Student: The target is a helix-hairpin-helix domain-containing protein from Cystobacterineae.

Target sequence: MRAAWGLLALVLLVGKPGVADAARLRTQYSGVVNLNEATAAELDLLPGVGDSAAQRIIQHRGKRPFQRVEELVRVKGFGRKKFLKLKPHLTLSGPTTLKVEQVPPPPEGKEVVATNN

Starting binder sequence: MTIEELVEKSAELVKEHPYLKEKHEELAEDAEIAKKNGEEVPIQEYIEAFEGMIFLYEEVIESSEISPEERKERLEALRKMLNLLEQYVREQ

Modelled complex:
């Protein structure tokens, strides 16, 4: 039984290690979503796309399938800026392959701050 | 301007520009739902959608995909509706 280990646990509690670690993770997006075939759950994975926005995409494609990804701007709530952010993750062909991962932040900026105190 | 007046002016634009029919119907439905629920219509989302559709016809759709006459008609319709939506926001 090592007393040094117990002291380390106390330092972690003061620094809010669990919450701080989770808050420091960043979301990485890779792959694509098929606008014409993706489920509401798959559409909801896109950054800035919630349930109501996903439902509007589905309602739109039910009336007229997308013929190009840029036609997303026809859907209420999807302006040019949001479309451009989403564009790398949009497709009309092939399966939805979007993956959302939590990754640690790059160490470069944290190295300087971590020497605090 | 009231949301009911906006919907009426939108309907008048559809008579001149049938291309606007679907977006007008969405606005009219949202206005009716918002009235029943005591909510506001998200007009800024419509403004952004019309700005996006103007971008689509100005910068994305190629001349081989649409006649010059159809492109001009759609852009005119979209700009008139955008102006109406912006007028509504200014008068709030």

All structures and binding outcomes here are computed by a model, not measured.

What happens with p.Glu48Ile and p.Phe55His together in the binder?

Tutor: This variant is predicted to bind far worse than the start. In the binder's third helix, Phe55 originally rests against target Arg80, while Glu48 grazes target Gly79. The variant has no reliable modelled placement, so its contacts are unknown, and neither mutation can be blamed alone.

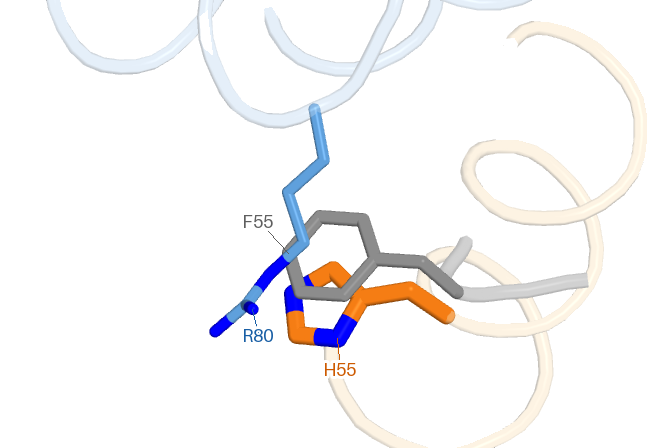
The p.Phe55His site beside target Arg80, with the old side chain gray, the new one orange and the target's residues blue. In every panel, a dashed line is a polar contact in that particular model; a bond that most other predictions lack is treated as absent in the text.

Student: What about p.Gly52Phe, in the same helix?

Tutor: It is predicted to bind far worse. Binder Gly52 lies just within reach of target Val73, and with phenylalanine the model cannot settle on an arrangement. Glycine has no side chain, so there may be no room here for a ring.

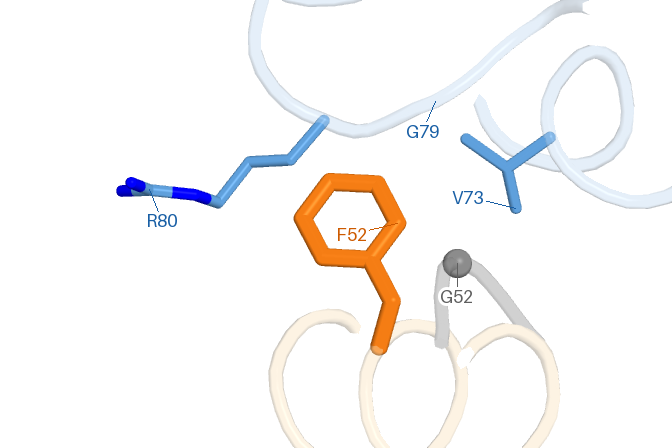
The p.Gly52Phe site with target Val73, Gly79 and Arg80.

Student: How does p.Met53Ala with p.Tyr57Phe fare?

Tutor: The pair is predicted to bind worse, so the start remains the running best. Both original third-helix residues engage target Arg74, Met53 through packing and Tyr57 through a hydrogen bond. Shortening one and removing the other's hydroxyl plausibly loosens that hold, but the new geometry is uncertain and their effects cannot be separated.

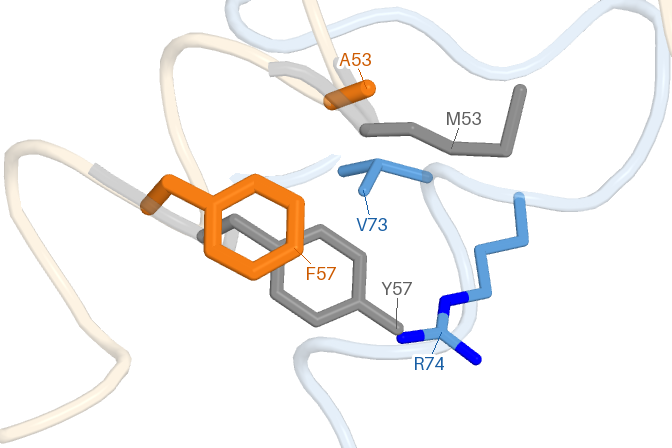
Mutations p.Met53Ala and p.Tyr57Phe with target Val73 and Arg74.

Student: And p.Val60Glu?

Tutor: Predicted binding is far worse. Binder Val60, at the end of the third helix, sits against target Glu70. No dependable structure emerges for the variant, but placing one carboxylate beside another probably causes repulsion.

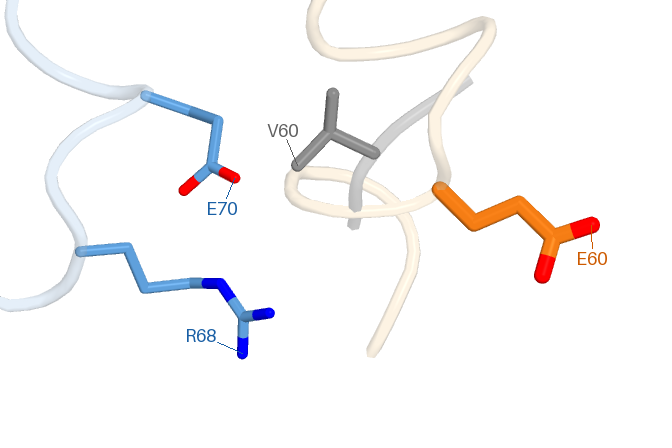
The p.Val60Glu site with target Arg68 and Glu70.

Student: What does p.Tyr46Leu do?

Tutor: This variant is predicted to bind better and becomes the running best. Binder Tyr46, early in the third helix, leans on target Lys76, whereas leucine has no consistent partner. Elsewhere, binder Glu48 gains a backbone-to-backbone hydrogen bond with target Arg80 and packing against target Lys81, while binder Met53 loses its packing against target Arg74. The benefit may come from a shift in how the binder sits.

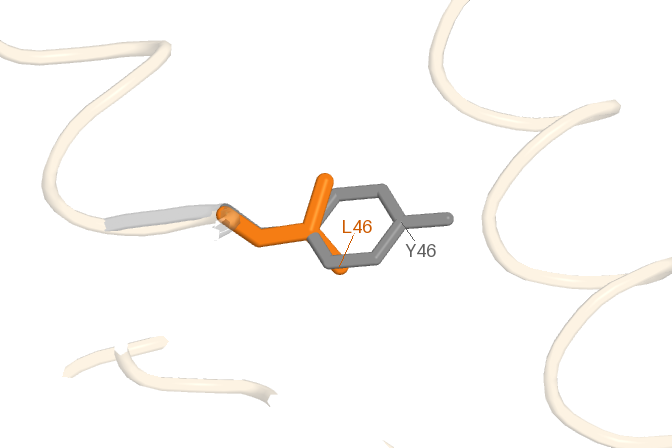
The p.Tyr46Leu site, with the old binder superimposed on the new pose.

Student: With Leu46 in place, what about p.Glu62Pro?

Tutor: It is predicted to bind far better, and the proline is carried forward. Binder Glu62, in the loop after the third helix, has no lasting contact with the target. Pro62 only brushes target Arg68, but neighbouring binder Ile61 now settles against that arginine. Proline restricts the backbone, so it may hold the loop in a useful shape.

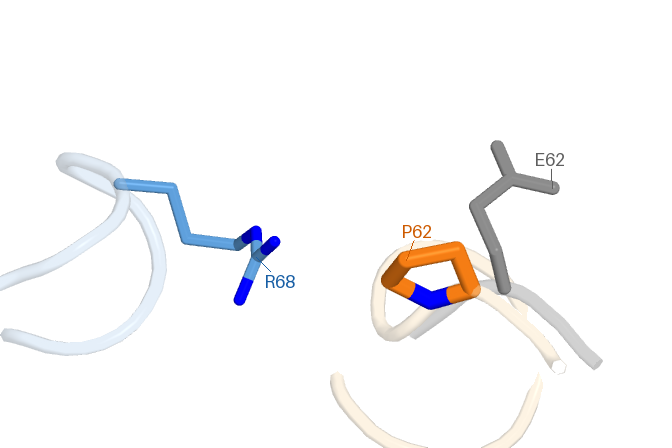
Mutation p.Glu62Pro beside target Arg68.

Student: How does p.Met53Trp compare?

Tutor: It is predicted to bind far worse than the running best. Binder Met53 lightly touches target Val73, while tryptophan lies against target Arg74. Binder Phe55 gains packing with target Glu70 and Arg80, but binder Lys23 and Tyr57 lose their hydrogen bonds to target Arg74, and binder Glu26 loses its packing with target Lys76. The bulky ring seems to disrupt the polar contacts around it.

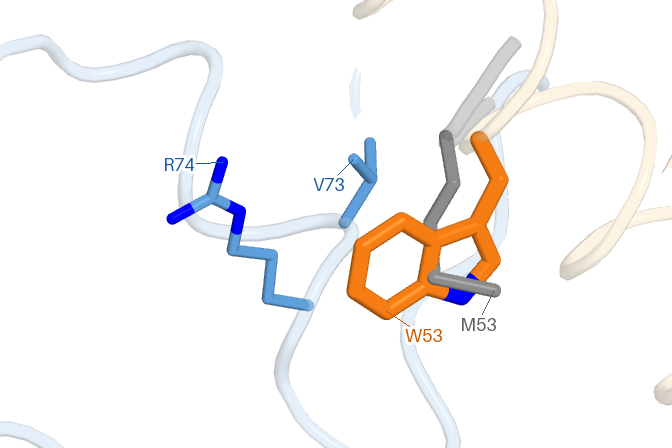
The p.Met53Trp site with target Val73 and Arg74.

Student: What about p.Asp30Glu, in the second helix?

Tutor: That variant is predicted to bind worse. Binder Asp30 forms a salt bridge with target Lys76, which glutamate merely skims. The charge is unchanged, so the extra length probably fits poorly in this version of the interface.

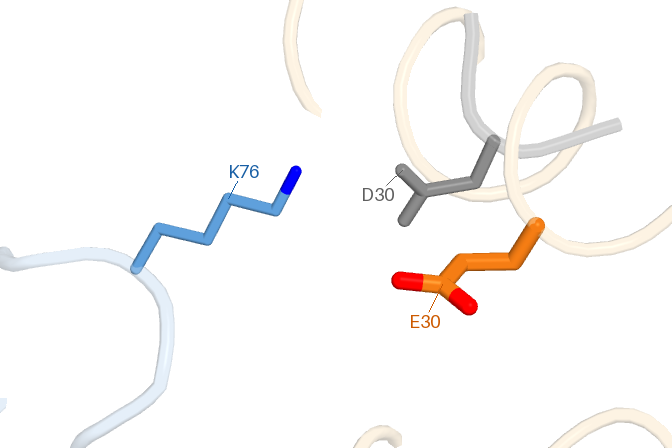
Mutation p.Asp30Glu beside target Lys76.

Student: What comes of combining p.Ala49Met and p.Phe55Trp?

Tutor: Together they are predicted to bind better, and both join the running best. Binder Ala49 has only glancing contact with target Val73 and Gly79, whereas methionine lies along target Arg74 and Lys76. Binder Phe55 just reaches target Glu70, whereas tryptophan nestles against target Glu70, Val73, Arg80 and Phe83. Both larger side chains probably cover more nonpolar surface, including the carbon stems of charged residues, though neither earns the credit alone.

Elsewhere, binder Glu22 gains a salt bridge with target Arg64, and binder Leu46 and Met53 pack against target Lys76 and Arg74, respectively. Binder Glu26 gives up its packing with target Lys76, and binder Glu48 its contacts with target Arg80 and Lys81.

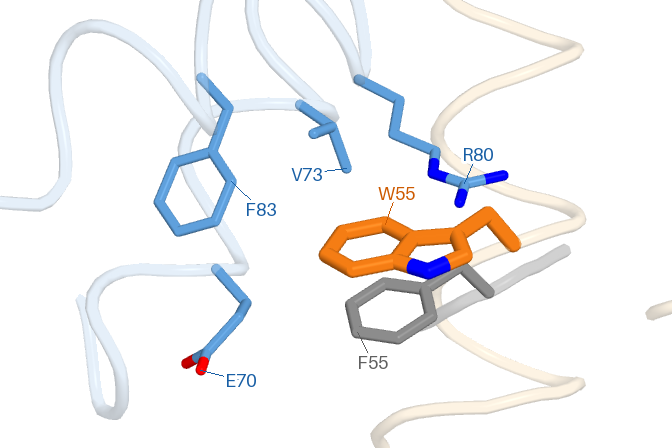
The p.Phe55Trp site with target Glu70, Val73, Arg80 and Phe83.

Student: And p.Leu56Tyr?

Tutor: Binding is predicted to be far worse. Binder Leu56, in the third helix, fits against target Glu70, Val73 and Arg74. Tyrosine meets target Arg68 and Glu70 instead, and binder Trp55 loses its packing with target Glu70, although binder Pro62 gains some with target Arg68. The long ring apparently cannot occupy leucine's compact niche.

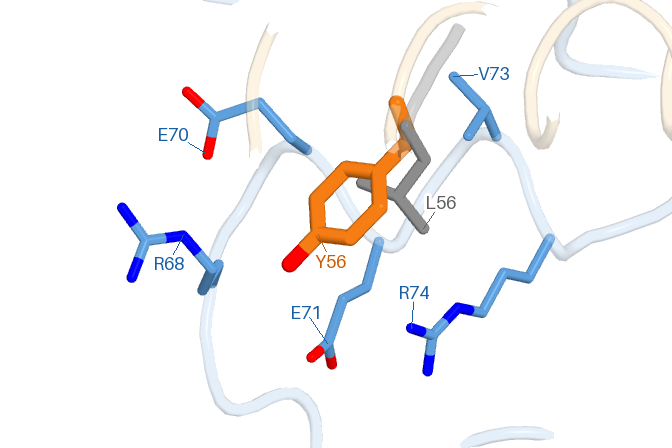
Mutation p.Leu56Tyr with target Arg68, Glu70, Glu71, Val73 and Arg74.

Student: What happens with p.Glu26Asp plus p.Leu46Tyr?

Tutor: The variant is predicted to bind about the same, and neither mutation is kept. In the binder's second helix, Glu26 grazes target Lys63, while aspartate has no stable contact. Binder position 46 rests on target Lys76 with either side chain. Leucine's earlier advantage may therefore depend on its surroundings, though the paired mutation clouds the comparison.

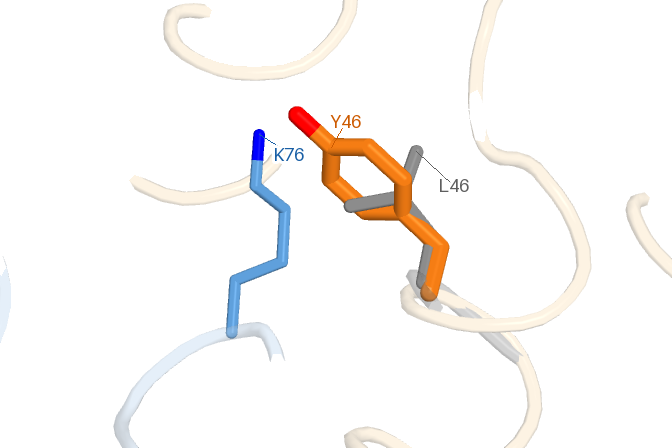
The p.Leu46Tyr site beside target Lys76.

Student: How about p.Met49Lys with p.Val60Gln?

Tutor: This combination is predicted to bind far worse. Binder Met49's packing with target Arg74 and Lys76 gives way to faint contact with those residues and target Val73. Binder Gln60 still meets target Glu70, as valine does. Binder Glu22 also loses its salt bridge to target Arg64, Lys23 its hydrogen bond to target Arg74, and Leu46 its packing with target Lys76. Lysine may be repelled by this positive patch, but the polar glutamine could contribute too.

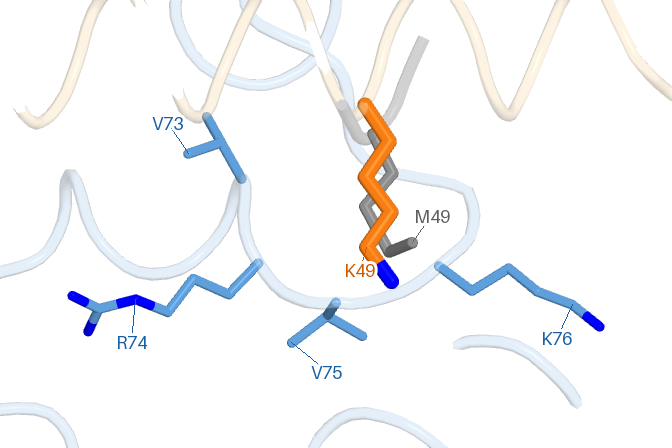
The p.Met49Lys site with target Val73, Arg74, Val75 and Lys76.

Student: What does p.Trp55His do?

Tutor: It is predicted to bind worse. Histidine touches and hydrogen-bonds to target Arg80, but lacks tryptophan's packing with target Glu70, Val73 and Phe83. Binder Leu46 and Met49 also lose their packing, while binder Met53 gains some with target Val73. A hydrogen bond seems a poor trade for broad coverage here, which also fits the earlier variant containing His55.

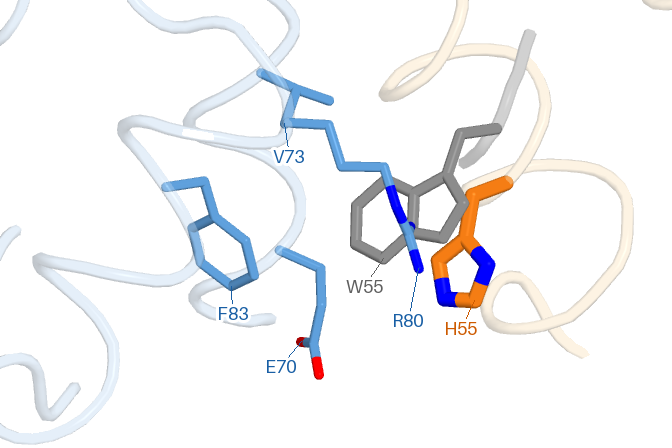
Mutation p.Trp55His with target Glu70, Val73, Arg80 and Phe83.

Student: And p.Ile61Tyr, in the loop?

Tutor: Predicted binding is essentially unchanged, so Ile61 stays. Both side chains lie against target Arg68. Tyrosine adds packing with target Glu71 and hydrogen bonds to target Glu71 and Arg74, and binder Tyr57 gains packing with that same Arg74. The contacts do not explain the lack of improvement.

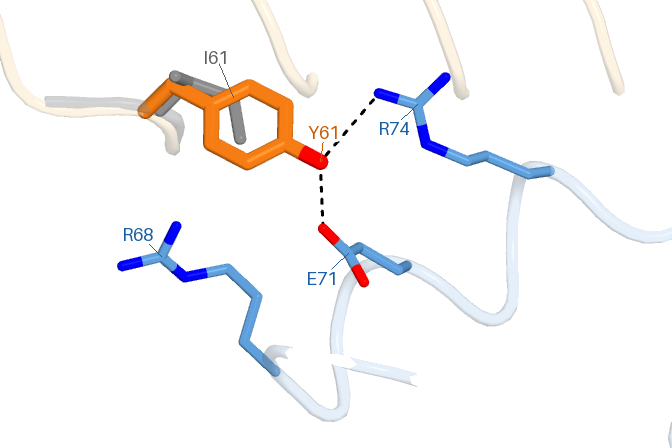
The p.Ile61Tyr site with target Arg68, Glu71 and Arg74.

Student: How does p.Asp30Glu fare on the current running best?

Tutor: Here it is predicted to bind about equally well, and Asp30 is retained. Glutamate now preserves the salt bridge to target Lys76 and packs against it too. Across both comparisons, keeping the bridge appears to matter more than which acid supplies it.

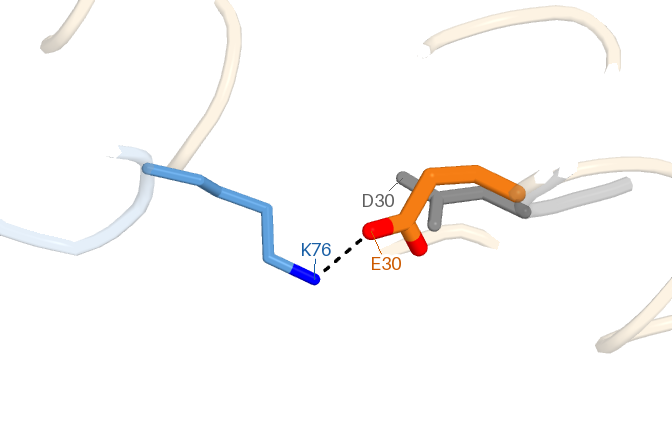
The p.Asp30Glu site with target Lys76.

Student: What about p.Leu46Trp?

Tutor: It is predicted to bind much as the running best does, so Leu46 remains. Either side chain rests against target Lys76, suggesting that this position now accommodates bulk without profiting from it.

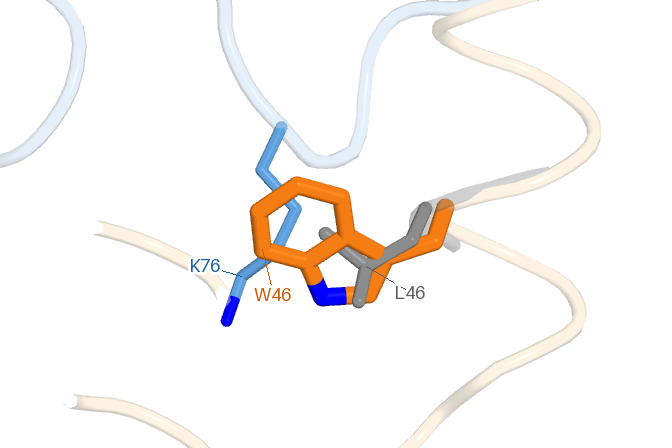
Mutation p.Leu46Trp beside target Lys76.

Student: Which design is best overall?

Tutor: The one carrying p.Tyr46Leu, p.Ala49Met, p.Phe55Trp and p.Glu62Pro. It is predicted to bind far better than the start, with a confidently modelled interface.

Its sequence is: MTIEELVEKSAELVKEHPYLKEKHEELAEDAEIAKKNGEEVPIQELIEMFEGMIWLYEEVIPSSEISPEERKERLEALRKMLNLLEQYVREQ

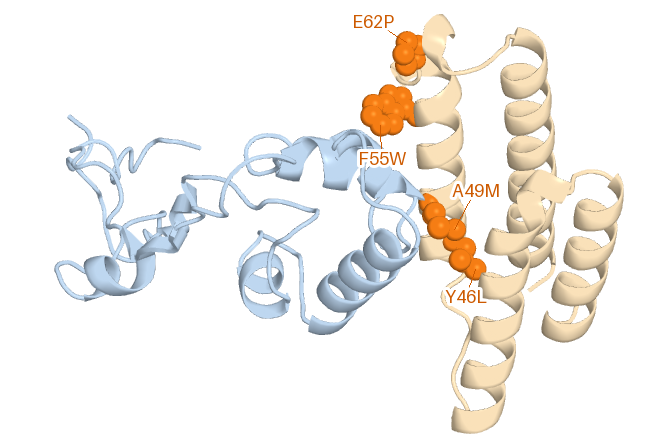
The whole final complex, with the target pale blue, the binder pale orange and side chains that differ from the start as orange spheres.

Student: So what does this target want from a binder?

Tutor: The predictions favor a largely nonpolar third helix against target Val73, Phe83 and the stems of nearby charged residues. That means methionine at binder positions 49 and 53, a broad aromatic at 55, leucine at 56, valine at 60 and tiny glycine at 52. In the following loop they favor Pro62, with Ile61 against target Arg68. Binder position 46 appears tolerant once the rest is in place.

Around that core, binder acids meet the target's positive charges: Glu22 pairs with target Lys63 and Arg64, Asp30 with target Lys76, and Glu65 with target Arg68. Binder Tyr57 hydrogen-bonds to target Arg74, and binder Lys23 to its backbone. Of these polar positions, only 30 is varied alone.

The predictions argue against bulky rings at binder positions 52, 53 and 56, histidine at 55 and a negative charge at 60. Less certainly, because the mutations come in pairs, they also discourage lysine at 49, glutamine at 60 and trimming the side chains that hold target Arg74.